# Helical minibinder contacts on a Maribacter DUF4252 protein

The target is a DUF4252 domain-containing protein from Maribacter.

Target sequence: MQKLALLMVVLLMYSCMSSQKSEKSKGSGTIESTKIKALINPERFGKIENANTVIRIDLVKTLIEGTENEYYNQLKVLDTLNVNSAQELKQVLIDDTNYVWDLQNSNSSFDPQQQFILKNNDEQLTILLDENENKIAFMDLFGRKVISVTSGFPFFRKNLSDKK

Starting binder sequence: MDEEEEEKIIEETQRKLLKVREELKEELKKRGVKDKEFLEWLEELSGMFIVLYIEDVKKGILTKEEAIKEFKKIMEKIVEKYLKSLD

In silico complex, binder last:
């Protein structure tokens, strides 16, 4: 019985593979997401796609009371993104071209300055931005994934001043 | 409620939520937990919930007291699950 069930699963996998044809169009403007979806996993990717609310937070380094040099990040909610900005953030996050995929400098430094919370009802995903190290993190109840991004990442504050 | 009064309630609410987190971190320290990755994730995750509960208070969905109670429950559940995983 278990051998037959395993065979059925393998056959279903082959059928899914043969039916998963690329739908890439010849036109420009198609966002390729295959690498980022695999890296952060499909569940987190779905949380990006399904988010209907995006909260923007400033992370303010604050001295821990009674210490000389220990800090925590105090949370300062700045706003909720409008529909256009929220959509723009989603498109930036799912676009493989915004990430550094070759062998990355895997120094362990990560000290974010910005946070976004993507939410839809009870689903949430936190995005943390460290523009000094050109890294972002995807964080939820199942853990955290830190990823290198391009220095031109559109939502780094250093990249916003040129557009005003 | 005017904007100045709302800001005081939000600041007080955040302060109390952060206190709950720090108490849980002290409990973890007493139990000898030194897992840096877990502690960093817990701090970041608690930050996400703090923001979400403050938004619920702003919208009138929860009172300040309800937000603190619910935050404590979810954070204690997360810590409890972690501690069980150490068996």

All structures and binding outcomes here are computational predictions, not experimental measurements.

## Helix 2 and the target's strands and loops

The first trial, F49→I in the binder's helix 2, is predicted to be strongly unfavorable for binding compared with the starting design, our initial reference. The phenylalanine rests against L141 in a target loop, and with isoleucine the binder cannot be placed reliably. A shorter, β-branched side chain may be unable to fill the ring's space, so F49 stays.

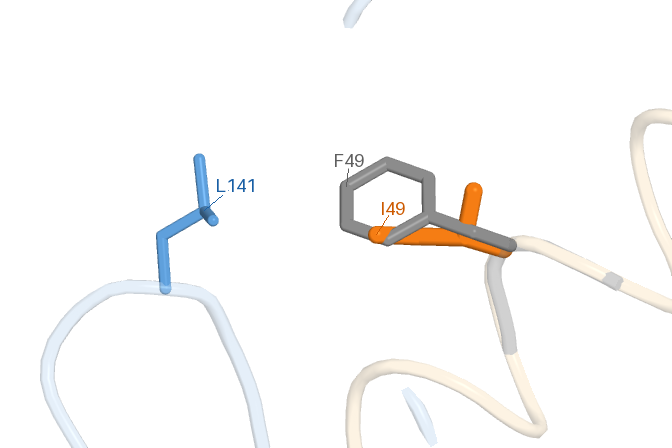
F49→I near target L141, with the variant laid onto the reference pose, the old side chain in gray, the new in orange and the target in blue. In every panel, a dashed line is a polar contact in that particular model; the text counts only contacts that most of the models share.

Benchmarked against the reference, the E40→P variant ranks lower for predicted binding. Binder E40 forms a salt bridge with target R144, whereas the variant has no dependable binding geometry. Proline removes both the charge and a backbone hydrogen-bond donor in helix 2, and either loss could matter.

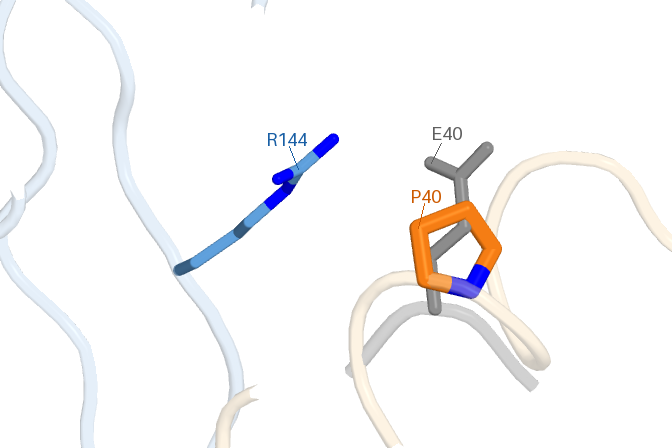
E40→P beside target R144.

Bearing R21→A/E37→V/V51→L, the binder is expected to bind far less strongly. In the reference, its R21 grazes target Y72, its E37 pairs with target R144, and its V51 nestles among target I55, I57, V77 and I117. The variant yields no trustworthy complex. Losing the salt bridge or crowding the hydrophobic patch could be responsible, but this trial cannot separate the substitutions.

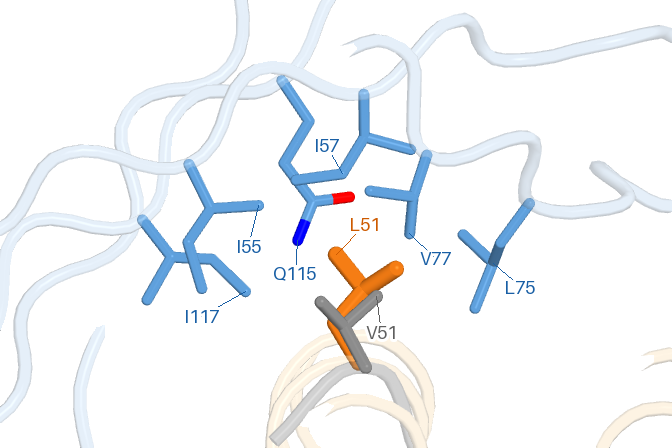
V51→L, laid onto the reference pose, among target I55, I57, L75, V77, Q115 and I117.

My read on the prediction for E43→D is a large loss in affinity. Binder E43 only brushes target Y72 and N73, yet with aspartate the binder's placement becomes uncertain. Such faint contacts do not explain the result, though aspartate's poorer helix propensity might. The starting design remains the reference.

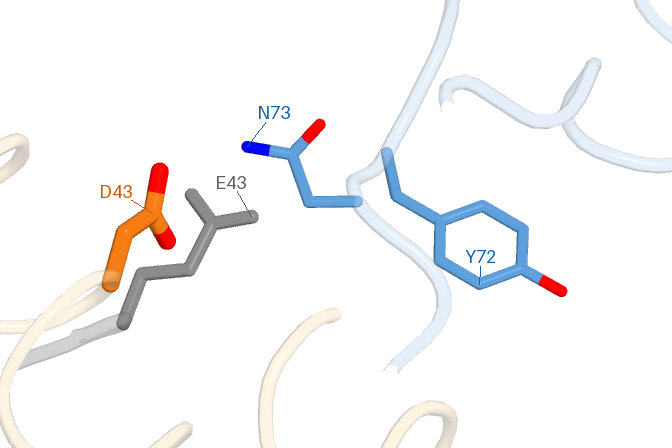
E43→D near target Y72 and N73.

## Around target R144, and the flanking helices

The T13→L variant looks, in the model, like a better binder than the reference. Neither side chain at this helix 1 position keeps contact with the target. Elsewhere, binder W41 gains a hydrogen bond to the backbone of target G143 and packing against target R144. Leucine suits a helix better than threonine, so I suspect an indirect effect through the binder's fold. This variant becomes the reference.

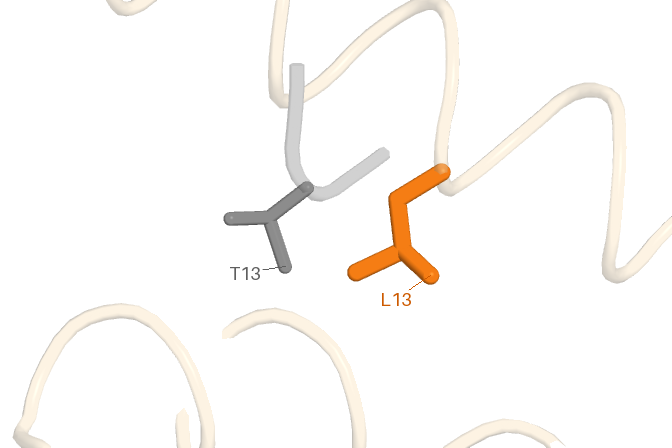
T13→L, with no target residue close enough to be drawn.

The model estimates that E44→Q boosts binding. Binder E44 lies against target L128, M139 and R144 and forms a salt bridge with the arginine. Glutamine keeps the packing on L128 and M139 and meets R144 through a hydrogen bond instead. With binder E37 and E40 already nearby, a neutral amide may relieve crowding of negative charge while still offering the arginine a partner. Q44 joins L13 in the reference.

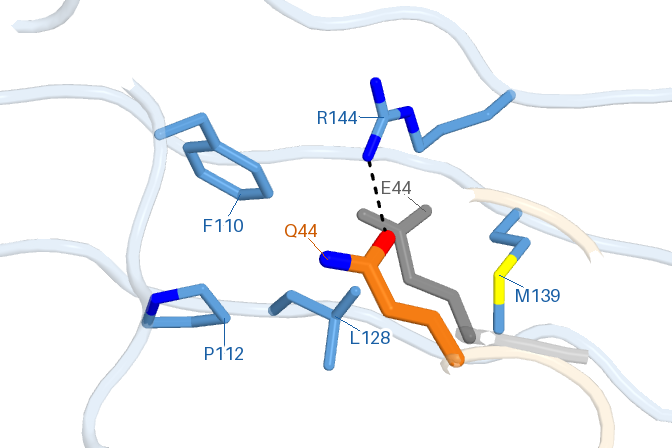
E44→Q among target F110, P112, L128, M139 and R144.

K77→T is computed to be neutral for binding. This position on the binder's helix 3 makes no lasting target contact as either lysine or threonine, which fits the outcome. The substitution is not kept.

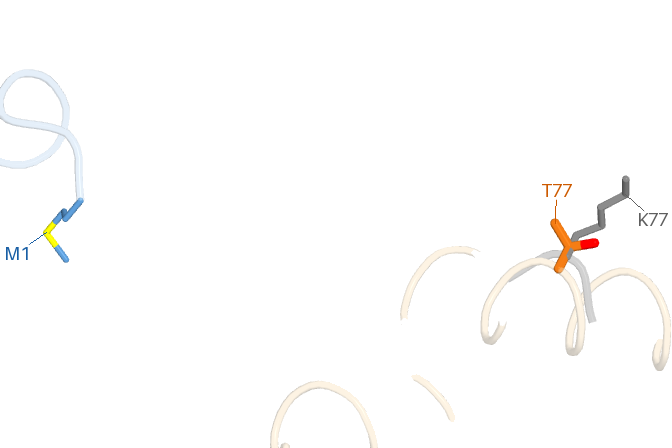
Binder K77→T, shown with target M1.

Set against the reference, E37→S ranks lower for modelled binding. The salt bridge from binder E37 to target R144 gives way to a glancing contact, and the binder shifts on the target. Serine probably lacks the reach and charge needed here, so the benefit of removing an acid at position 44 does not extend to position 37. E37 stays.

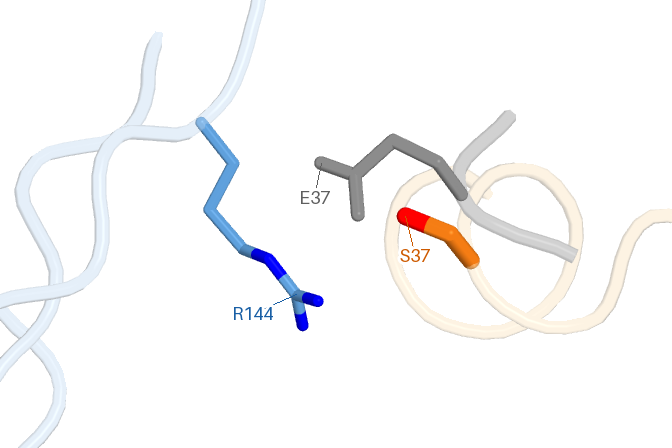
E37→S beside target R144.

## The patch near target K119 and I55, and helix 3

With L52→I, the binder is predicted to hold the target less strongly. Its leucine lies against target K119 and Q124, while isoleucine retains only Q124. Binder V51 picks up a contact with target I55, apparently without compensating. Since these side chains are isomers, the likely issue is shape, with branching nearer the backbone costing the reach to K119.

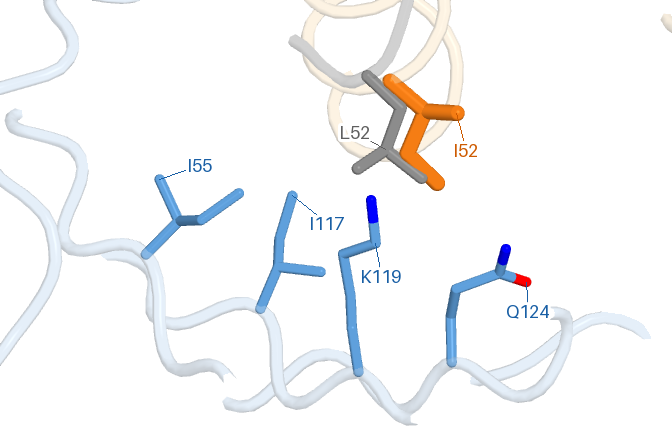
L52→I among target I55, I117, K119 and Q124.

For E80→K, I read the prediction as probably no real difference in affinity. Neither residue at this helix 3 position engages the target consistently. The contact between binder V51 and target I55 appears here too, suggesting that it counts for little by itself. The reference is unchanged.

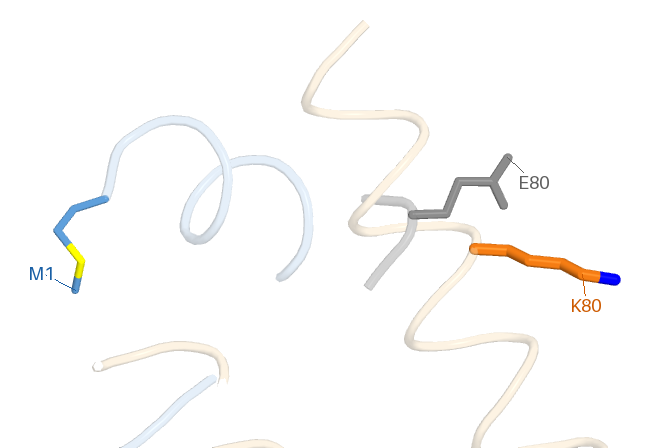
E80→K, shown with target M1.

The modelled L52→E variant looks like a far worse binder than the reference. Glutamate might seem a natural partner for target K119, but where leucine fitted against K119 and Q124, no reliable arrangement now emerges. Together with the isoleucine result, this suggests that the site needs a suitably shaped nonpolar group against the aliphatic stems of those side chains. L52 is retained.

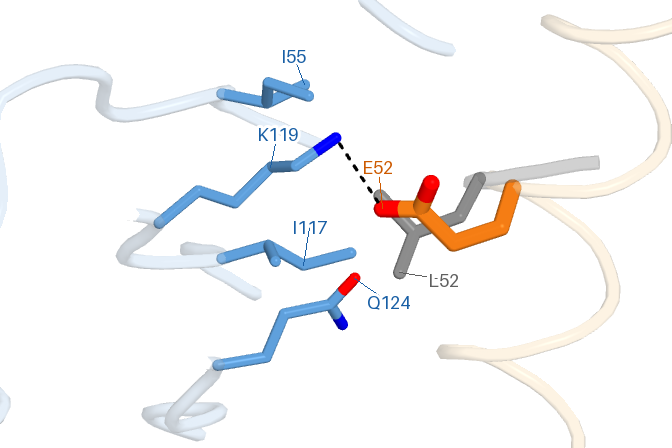
L52→E among target I55, I117, K119 and Q124.

The calculation estimates that I10→L/F38→Y/E55→M improves binding. Binder positions 10 and 38 have no persistent target contact before or after. Binder E55 has none either, but its methionine replacement reaches the target's I55. Extending the hydrophobic contact along helix 2 is a plausible explanation, although the other substitutions could act through the fold and none is tested alone. All three enter the reference.

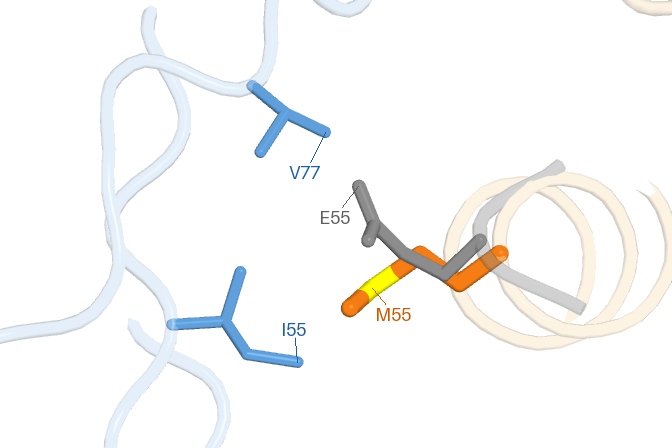
Binder E55→M near target I55 and V77.

## Helix 1 at target L75, and positions along helix 3

Q14→E is predicted to be unfavorable for binding. Binder Q14 sits against target L75 and hydrogen-bonds to its backbone, whereas glutamate merely skims target Q74 and L75. The amide probably donates that hydrogen bond, which a carboxylate cannot do. A contact gained between binder M48 and target Q124 does not rescue the variant, and Q14 stays.

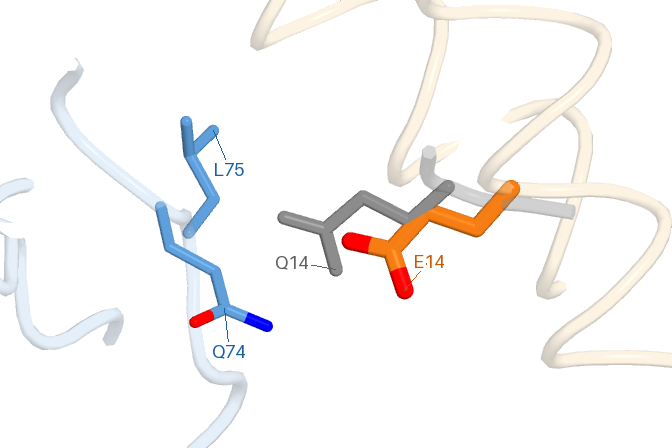
Q14→E beside target Q74 and L75.

Compared with the reference, K69→L ranks about equally for computed binding. Neither side chain on helix 3 settles against the target, so the added hydrophobic surface seems to find no partner there. K69 remains.

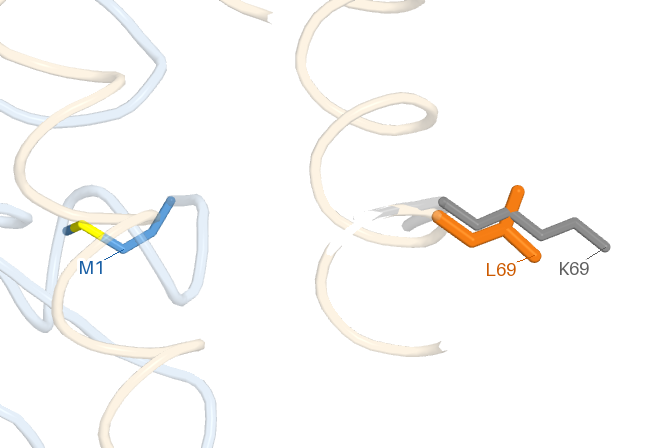
K69→L, shown with target M1.

Carrying Y82→K, the binder is expected to bind with essentially unchanged strength. This helix 3 position has no sustained target contact with either residue, which may be why such different chemistry is tolerated. The substitution is not carried forward.

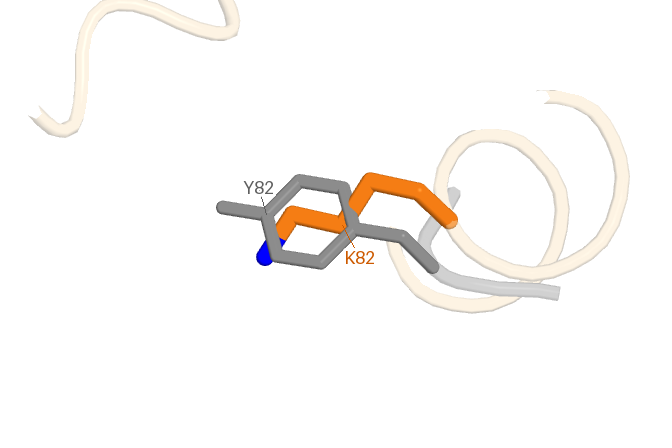
Y82→K, with no target residue near enough to be shown.

## The interface as a whole

The best design carries I10→L/T13→L/F38→Y/E44→Q/E55→M. It is predicted to bind far better than the starting design, and its interface is modelled with confidence.

Final binder sequence: MDEEEEEKILEELQRKLLKVREELKEELKKRGVKDKEYLEWLEQLSGMFIVLYIMDVKKGILTKEEAIKEFKKIMEKIVEKYLKSLD

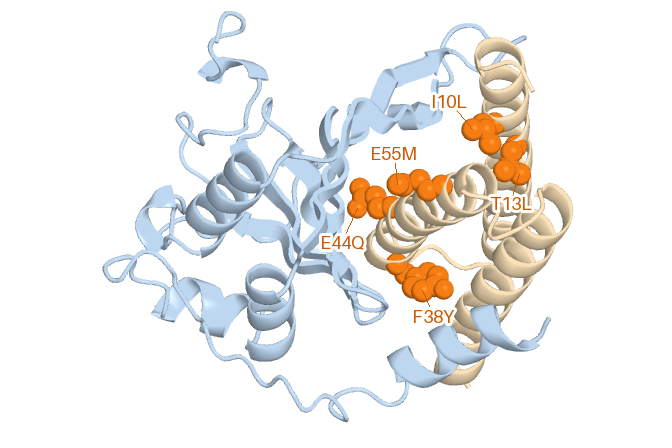
The final complex, with the target in pale blue, the binder in pale orange and the side chains that differ from the start as orange spheres.

The predictions favor a largely hydrophobic face on helix 2 laid across the target's strands and an adjoining loop. Binder W41, L45 and F49 cover the region of target M139 and L141, with W41 also hydrogen-bonding to the backbone of target D140. Binder M48, I50, V51 and M55 together cover target I55, I57, L75, V77 and I117. Shape appears to matter as well as hydrophobicity: phenylalanine is preferred to isoleucine at binder position 49, and leucine to isoleucine or glutamate at 52.

Around target R144, the favored arrangement is glutamate at binder positions 37 and 40 with neutral glutamine at 44. On helix 1, it is glutamine at 14 for the backbone of target L75, with binder L18 against target Y72 and leucine at 13 apparently helping indirectly.

The predictions argue against proline at binder position 40, aspartate at 43, serine at 37, and negative charge at 14 or 52. The helix 3 positions tried tolerate their substitutions but offer no predicted gain.